User: The target is TrfB transcriptional repressor protein domain-containing protein, from Gammaproteobacteria.

Target sequence: MNVHPQSFAKAVRAVKPSQEIKDRAYQVLVEGTPTLDVFQRDAPNAEKEYRVLVDLFKHAVAPTEQPMFTQLQLVSITTEFRFIKYWVFMALSLVLVDGYTMSQVGRLLGMSRQQVNIGVTKAKEKALFLGILEDAPDLETITVQIPKAIAKQVKDYEHEFASAAVKEGAQKRPVFAVLNNDDADRVEKFIDELQSIRQADG

Starting antibody Fv: VH: EVQLVQSGAEVKKPGESLKISCKGSGYDFTKSVIGWVRQMPGKGLEWMGFILPRSGYTNYAPSFQGQVTISADKSISTAYLQWSSLKASDTAMYYCARTDLKSDSDALDSWGQGTLVTVSS VL: DIQMTQSPSSLSASVGDRVTITCRASQSIRNYLAWYQQKPGKAPKLLIYAASSLQSGVPSRFSGSGSGTDFTLTISSLQPEDFATYYCQQNYGLSYTFGQGTKVEIK

Backbone model:
Amino acid sequence: MNVHPQSFAKAVRAVKPSQEIKDRAYQVLVEGTPTLDVFQRDAPNAEKEYRVLVDLFKHAVAPTEQPMFTQLQLVSITTEFRFIKYWVFMALSLVLVDGYTMSQVGRLLGMSRQQVNIGVTKAKEKALFLGILEDAPDLETITVQIPKAIAKQVKDYEHEFASAAVKEGAQKRPVFAVLNNDDADRVEKFIDELQSIRQADG
Amino acid sequence: EVQLVQSGAEVKKPGESLKISCKGSGYDFTKSVIGWVRQMPGKGLEWMGFILPRSGYTNYAPSFQGQVTISADKSISTAYLQWSSLKASDTAMYYCARTDLKSDSDALDSWGQGTLVTVSS
Amino acid sequence: DIQMTQSPSSLSASVGDRVTITCRASQSIRNYLAWYQQKPGKAPKLLIYAASSLQSGVPSRFSGSGSGTDFTLTISSLQPEDFATYYCQQNYGLSYTFGQGTKVEIK
């Protein structure tokens, strides 16, 4: 992570860290030194030191992604974990509440992107279970011209799906709401195959 | 319809204990947050803290940490605010309010009617 | 803690007037700001959430604007039932705070 020295100086004026933490944060944020070489997770006051590092980062670097949850929602989600390490909670907050990328957060906290993603995935699963995140897909209204012979079947199927969803309003479970790109492609392919079958050998 | 119904007004003496209640209905109590707000006579609104009824997690505003206890019994959809030893300065109106965890704003969208607590000799 | 400063503390206006109340946060709270109306002897009522979104059932004469640190509640045409005290509230993070309130009196 290569924060510009001017951006770091601005963050220092806002956060006012101790000189020791300032010098260590400069190594991490400006010089790109691996965080765990400079900030130990198990040291006395480690959580407080990481909070100052995070505060400096937030003042120096703007997020580029949309927040997914409020801080209150994240706390509600993570209380379902039974146990969560403070650096994992910080990672989730930075990604899901503040809108930083998993790669930025991983570098900041000494976690791999995959370790951050595991936490993010678990948080989304708990959010679905709690009803904080709905499993309603992105629905787009498209207008297509289809043969009149199959239009009735398409409308009947759409009606059955909508009716089932309403009747099962409490059936929203975190089973299939989060897909990686490969799984999303597989689902799209399956939908295309279903549409081909309904076109009667199209 | 979402409703929060609070226990009735209380007249107490300094040093006495008190537990007031807030019962929610018309929504899933375990998918919301219950917060408590104090309003001293003639004054504005003060945030006291909240509880997540599902997990029992609580968070207190700094000036109320250690001064009150927030709790909930999710089996009867009720949140509580309690004092172990009341002071005259605890004389105020106390509101419970909820936020829906499905909302992306955390605003307090439903409020109880308030419980007036009077602490005097 | 994030401090919320409302302005003015009180105001008097006539029915039909455009009323503006401002709220300033001590640090950026993005759009995590709500406005509440409280009438004498009643619980507060949510008017605006997420800085600019109108709560269901609230008349369209109420509107909110702003982001970051500076926010405004506007009543486009004041009605007799709008006599109340108005509070802003930040809900950024977990430790919420209210502004001190703005009392609106109708002549």

Expert: All structures and outcomes here are computed predictions, with no experiment behind them.

User: Numbering each chain sequentially, what do light-chain p.Tyr32Arg and p.Gly93Ser do?

Expert: Together they are predicted to be beneficial, and both are kept. In CDR-L1, Tyr32 rests on target Thr70, whereas Arg32 only grazes that area; Ser93 in CDR-L3 has no lasting contact. The benefit may be indirect: heavy-chain Thr99 and Leu101 gain packing on target Leu72.

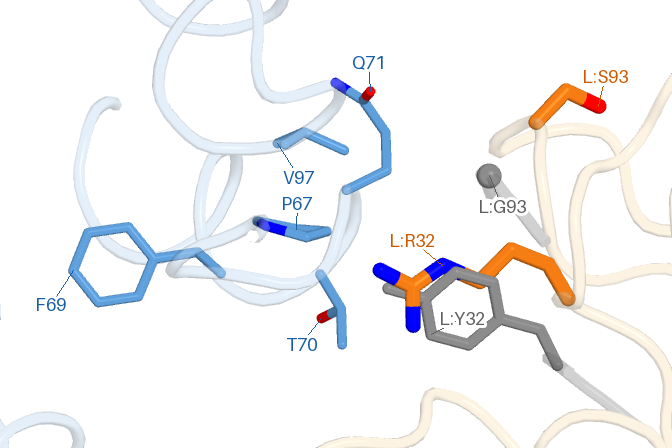
Light-chain p.Tyr32Arg and p.Gly93Ser (old side chains gray, new orange), with target Phe69, Thr70 and Gln71 in blue. Each close-up shows one of several predicted models, with close polar atoms joined by dashes; the discussion ignores those that don't recur across predictions.

User: And heavy-chain p.Phe50Leu?

Expert: It is predicted to be neutral, so Phe50 stays. The smaller CDR-H2 side chain hardly reaches target Leu72, which the ring lies against, but that loss appears tolerable.

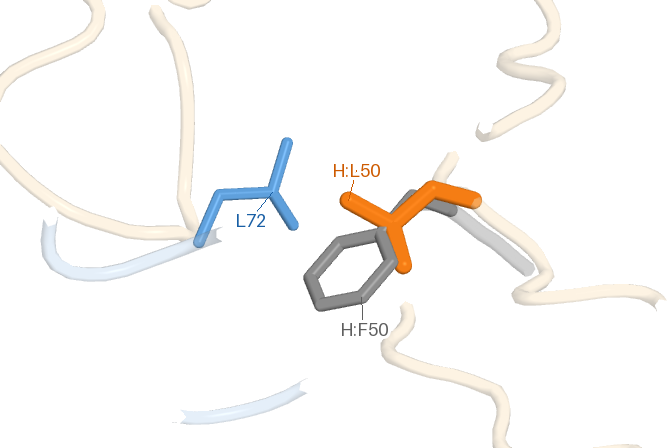
Heavy-chain p.Phe50Leu with target Leu72.

User: What about heavy-chain p.Leu52Ala?

Expert: This is expected to reduce affinity. Leu52 in CDR-H2 covers Val75 and Ser76 on a target helix; alanine, probably too short, loses both contacts.

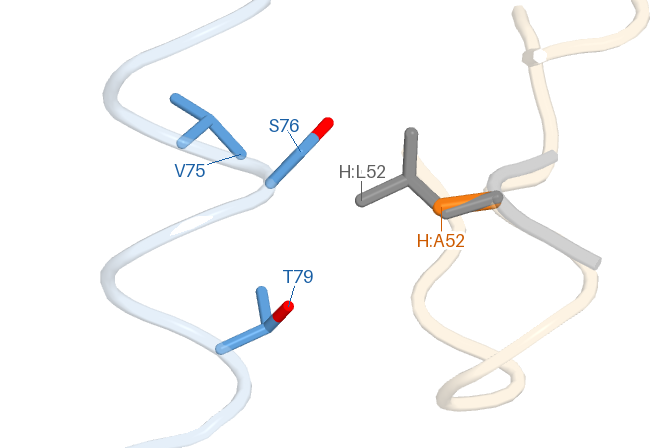
Heavy-chain p.Leu52Ala with target Val75 and Ser76.

User: How does heavy-chain p.Phe50Lys fare with light-chain p.Leu94Met?

Expert: The mutant is predicted to be deleterious. Met94 in CDR-L3 preserves leucine's contacts with target Gln71, Leu72 and Val75, while Lys50 only brushes Leu72. A charge beside this hydrophobic patch may be costly, though neither substitution is tested alone.

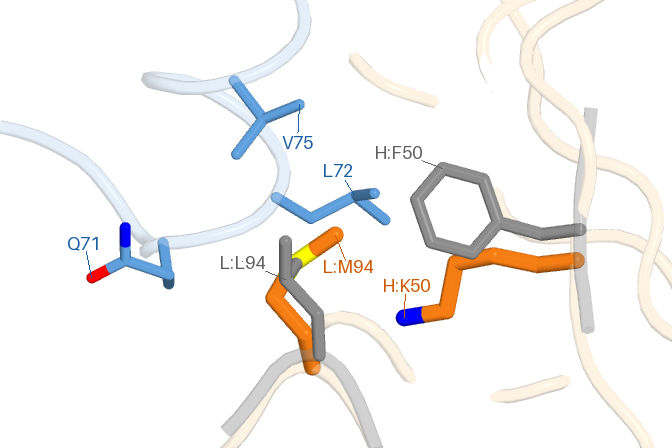
Heavy-chain p.Phe50Lys and light-chain p.Leu94Met with target Gln71, Leu72 and Val75.

User: What does heavy-chain p.Leu101Ile do?

Expert: Expected affinity is about unchanged, and leucine stays. This CDR-H3 residue keeps its backbone hydrogen bond to target Gln73 and contact with Ile132, while trading packing on target Leu72, Gln73 and Ser76 for Leu130.

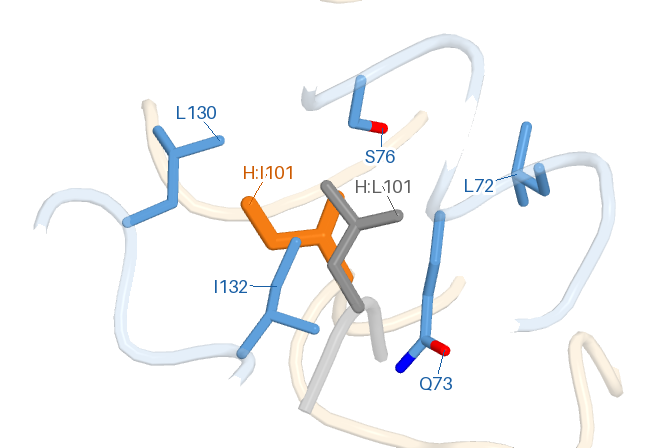
Heavy-chain p.Leu101Ile with target Gln73, Leu130 and Ile132.

User: And light-chain p.Tyr96Phe?

Expert: It is expected to enhance affinity and joins the best design so far. Tyrosine at this CDR-L3 position skims target Leu72; phenylalanine sits against it, plausibly because a ring without the hydroxyl better suits a hydrophobic neighbour. Light-chain Gln27 and Tyr92 also gain contacts with target His59 and Lys58, respectively.

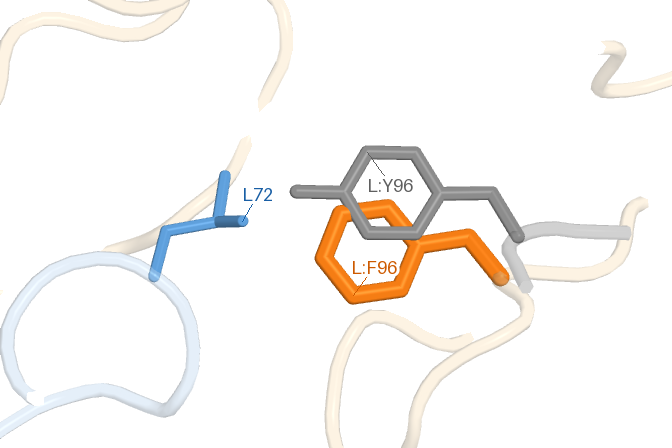
Light-chain p.Tyr96Phe with target Leu72.

User: What happens with heavy-chain p.Val33Pro and p.Asp106Tyr?

Expert: They are predicted to be strongly deleterious. Val33 in CDR-H1 normally touches target Leu72, and Asp106 in CDR-H3 hydrogen-bonds to target Thr70 and the backbone of Gln71 and Leu72. The mutant cannot be placed reliably on the target, so its contacts are unknown. Proline might distort its loop, or tyrosine might crowd the site.

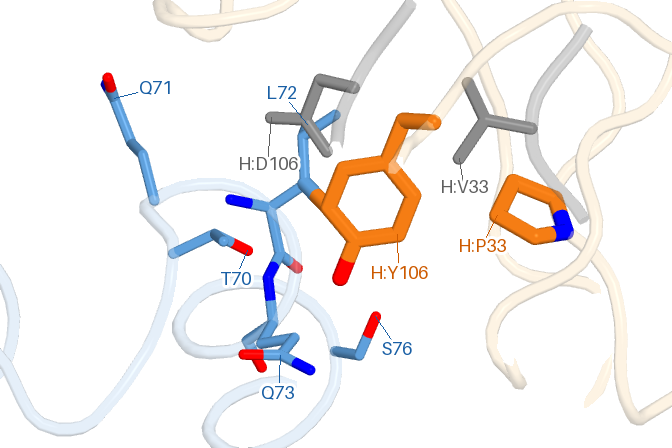
Heavy-chain p.Val33Pro and p.Asp106Tyr with target Thr70, Gln71 and Leu72.

User: How about heavy-chain p.Asp106Glu with light-chain p.Arg32Ile?

Expert: A large reduction in affinity is expected. The longer Glu106 still bonds to target Thr70 but loses the backbone of Gln71 and Leu72. In the best design so far, Arg32 now hydrogen-bonds to the backbone of target Phe69 and Val97, which isoleucine's side chain cannot do. Either loss could contribute.

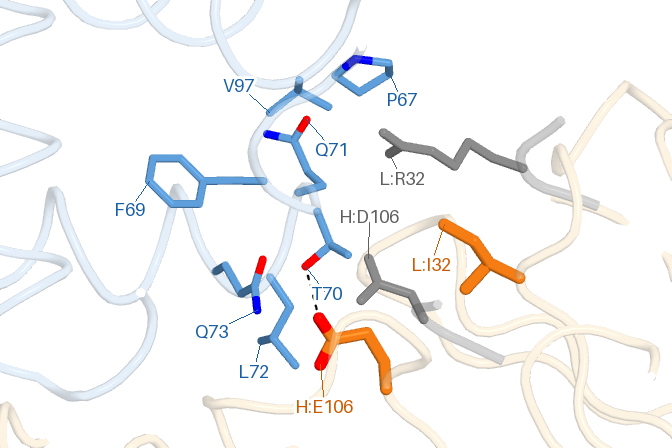
Heavy-chain p.Asp106Glu and light-chain p.Arg32Ile with target Phe69 to Leu72 and Val97.

User: And heavy-chain p.Leu52Ile?

Expert: The prediction is neutral, so leucine remains. Isoleucine covers target Val75 and Ser76 too, suggesting that a similarly sized aliphatic side chain suffices.

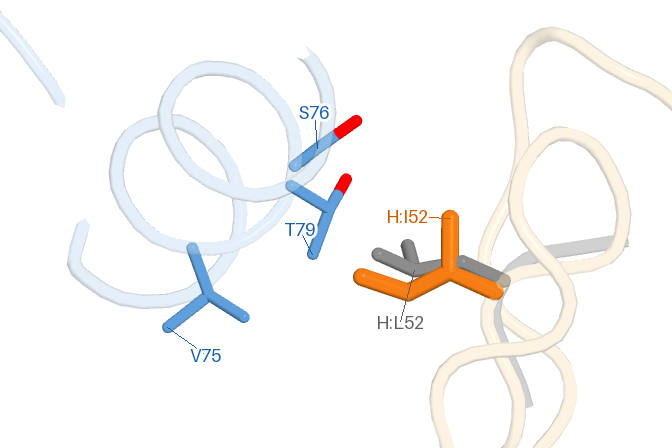
Heavy-chain p.Leu52Ile with target Val75 and Ser76.

User: What of heavy-chain p.Asp106Asn with light-chain p.Arg32Leu?

Expert: This pair is predicted to be neutral and is not adopted. Asn106 retains the bond to target Thr70, and Leu32 leans on that residue, but both positions lose their bonds to the target backbone. The glutamate and isoleucine mutant loses those too, so the contacts do not explain the difference. Asparagine's aspartate-like size may help.

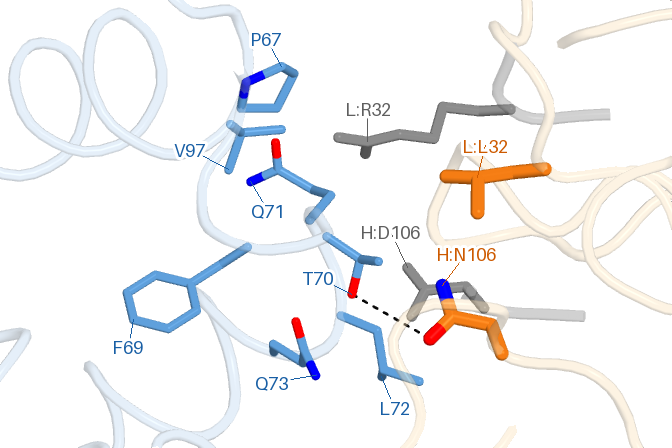
Heavy-chain p.Asp106Asn and light-chain p.Arg32Leu with target Thr70 and Leu72.

User: What does heavy-chain p.Leu52Phe do?

Expert: It is expected to reduce affinity. The ring touches target Ser76 but gives up Val75, perhaps fitting poorly against the helix. New contacts between heavy-chain Ser55 and target Thr79 do not compensate.

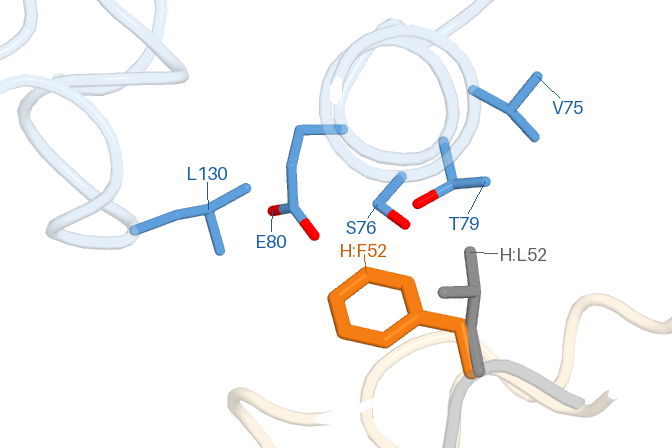
Heavy-chain p.Leu52Phe with target Val75, Ser76 and Thr79.

User: And heavy-chain p.Ser105Tyr with light-chain p.Arg32Asp?

Expert: The predicted effect is severely deleterious. Position 105 in CDR-H3 just grazes target Thr70 either way. Asp32 loses arginine's bonds to the target backbone, and light-chain Tyr92 loses its bond to target Asp98. A negative charge may be unwelcome near backbone carbonyls and that aspartate, though Tyr105 could share the blame.

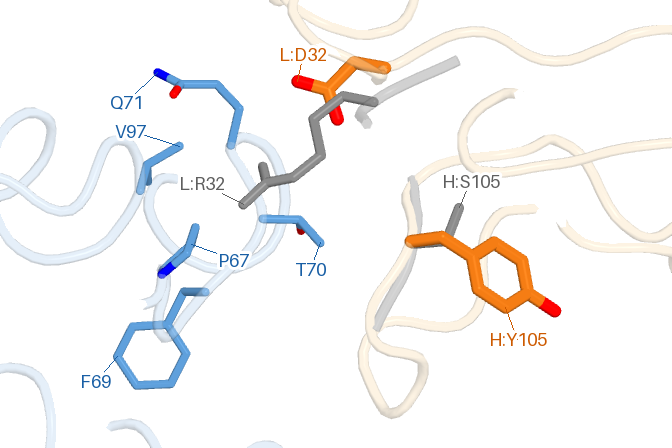
Heavy-chain p.Ser105Tyr and light-chain p.Arg32Asp with target Phe69, Thr70 and Val97.

User: How do heavy-chain p.Ser103Asn and light-chain p.Tyr92His fare?

Expert: Little change in affinity is expected, and neither is kept. Position 103 in CDR-H3 bonds to target Gln73 through its own backbone, with either side chain. His92 in CDR-L3 preserves tyrosine's hydrogen bond to target Asp98 but loses target Lys58.

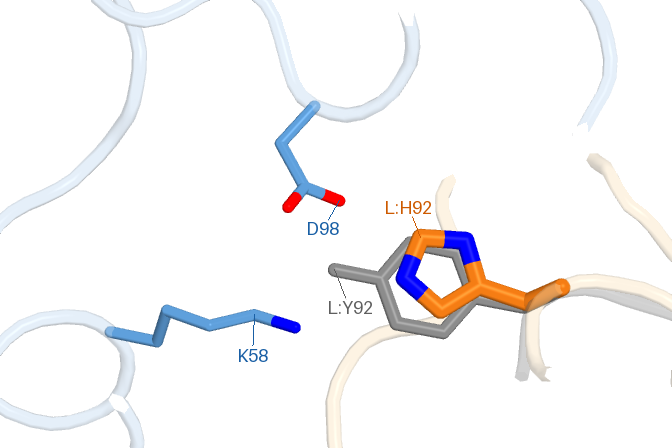
Light-chain p.Tyr92His with target Lys58 and Asp98.

User: What about heavy-chain p.Leu52Asn?

Expert: It is predicted to be deleterious. Asparagine hydrogen-bonds to target Ser76 but abandons the packing on Val75 and Ser76. With alanine, isoleucine and phenylalanine in view, this position seems to need both hydrophobicity and moderate size.

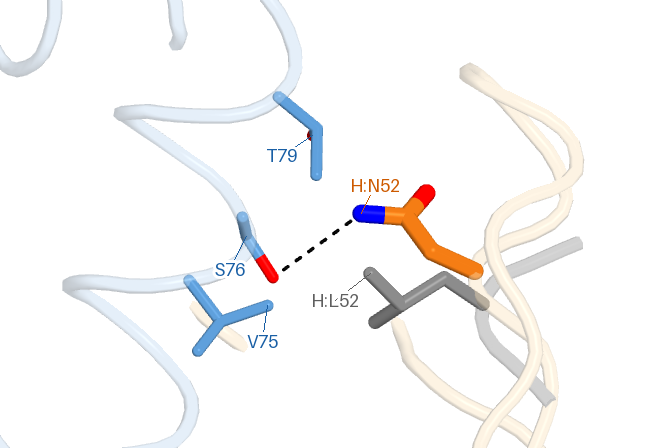
Heavy-chain p.Leu52Asn with target Val75 and Ser76.

User: And heavy-chain p.Ser55Ala with light-chain p.Arg30Ile?

Expert: Enhanced affinity is expected, and both carry forward. Ala55 in CDR-H2 settles against target Thr79, which serine scarcely meets. Ile30 in CDR-L1 replaces a hydrogen bond to the backbone of target Asp98 with packing on that residue. Heavy-chain Arg54 gains hydrogen bonds to target Ser76 and Thr79, although heavy-chain Leu52 slips off target Val75. Neither substitution can be credited alone.

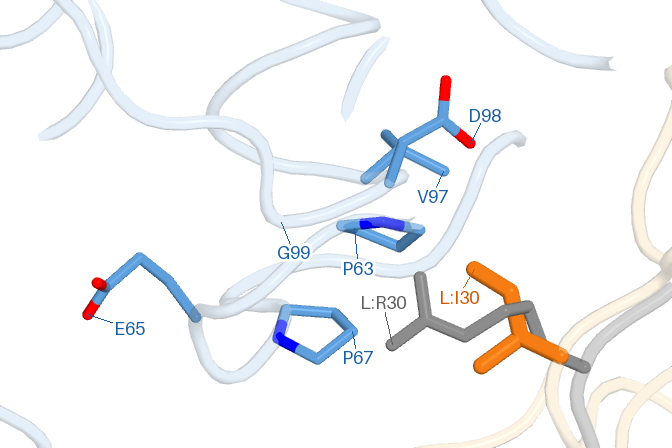
Light-chain p.Arg30Ile with target Val97 and Asp98.

User: What does light-chain p.Tyr92Ile do?

Expert: This substitution is predicted to be deleterious. Isoleucine loses tyrosine's hydrogen bonds to target Lys58 and Asp98 and makes only glancing contacts. Since histidine keeps the Asp98 bond in a neutral mutant, that bond may matter more.

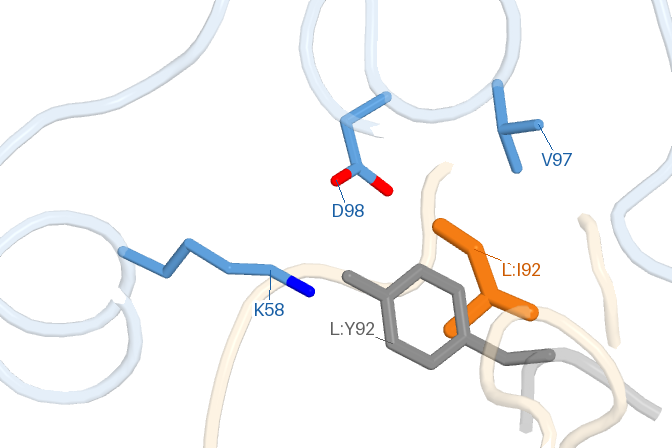
Light-chain p.Tyr92Ile with target Lys58 and Asp98.

User: And heavy-chain p.Asp106Gly with light-chain p.Arg32Tyr?

Expert: The pair is expected to reduce affinity. Tyr32 maintains the bonds to the backbone of target Phe69 and Val97 and adds packing, but Gly106 loses aspartate's bonds to target Thr70, Gln71 and Leu72. That points to glycine without isolating it.

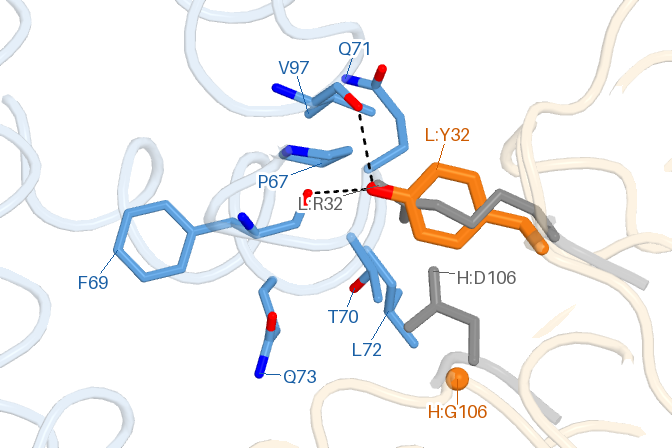
Heavy-chain p.Asp106Gly and light-chain p.Arg32Tyr with target Phe69 to Leu72 and Val97.

User: Which design is best overall?

Expert: The one combining heavy-chain p.Ser55Ala with light-chain p.Arg30Ile, p.Tyr32Arg, p.Gly93Ser and p.Tyr96Phe. It is predicted to be far better than the start, with a confidently modelled interface.

Its sequence: VH: EVQLVQSGAEVKKPGESLKISCKGSGYDFTKSVIGWVRQMPGKGLEWMGFILPRAGYTNYAPSFQGQVTISADKSISTAYLQWSSLKASDTAMYYCARTDLKSDSDALDSWGQGTLVTVSS VL: DIQMTQSPSSLSASVGDRVTITCRASQSIINRLAWYQQKPGKAPKLLIYAASSLQSGVPSRFSGSGSGTDFTLTISSLQPEDFATYYCQQNYSLSFTFGQGTKVEIK

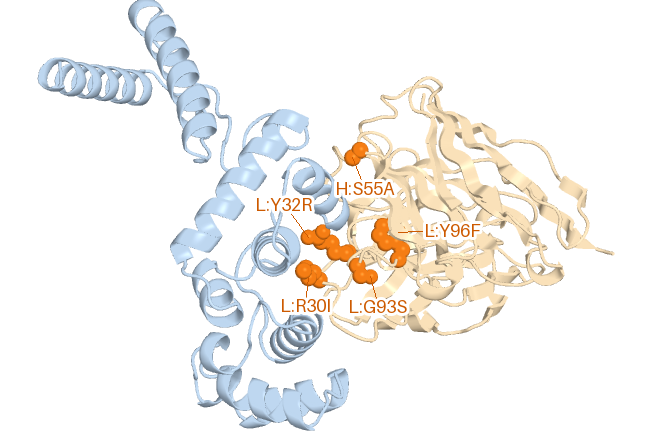
The final complex, target pale blue and binder pale orange, with side chains changed from the start as orange spheres.

User: What does this target want from a binder?

Expert: The predictions favor a largely hydrophobic surround for target Leu72, formed by heavy-chain Val33, Phe50, Thr99 and Leu101 and light-chain Phe96. Along the same target helix, they favor leucine or isoleucine at heavy-chain 52, with heavy-chain Ala55 and Tyr57 against target Thr79 and heavy-chain Arg54 forming a salt bridge to target Glu80.

Around this core, they favor a short polar side chain, aspartate or possibly asparagine, at heavy-chain 106, and a hydrogen-bond donor at light-chain 92 for target Asp98. Light-chain Arg32 and Ile30 suit the surface around target Val97 and Asp98, although their support, like that for heavy-chain Ala55, comes from paired substitutions.

They disfavor tiny, polar or aromatic residues at heavy-chain 52 and isoleucine at light-chain 92. Paired mutants also caution against lysine at heavy-chain 50, proline at heavy-chain 33, aspartate at light-chain 32, and lengthening or removing the side chain at heavy-chain 106.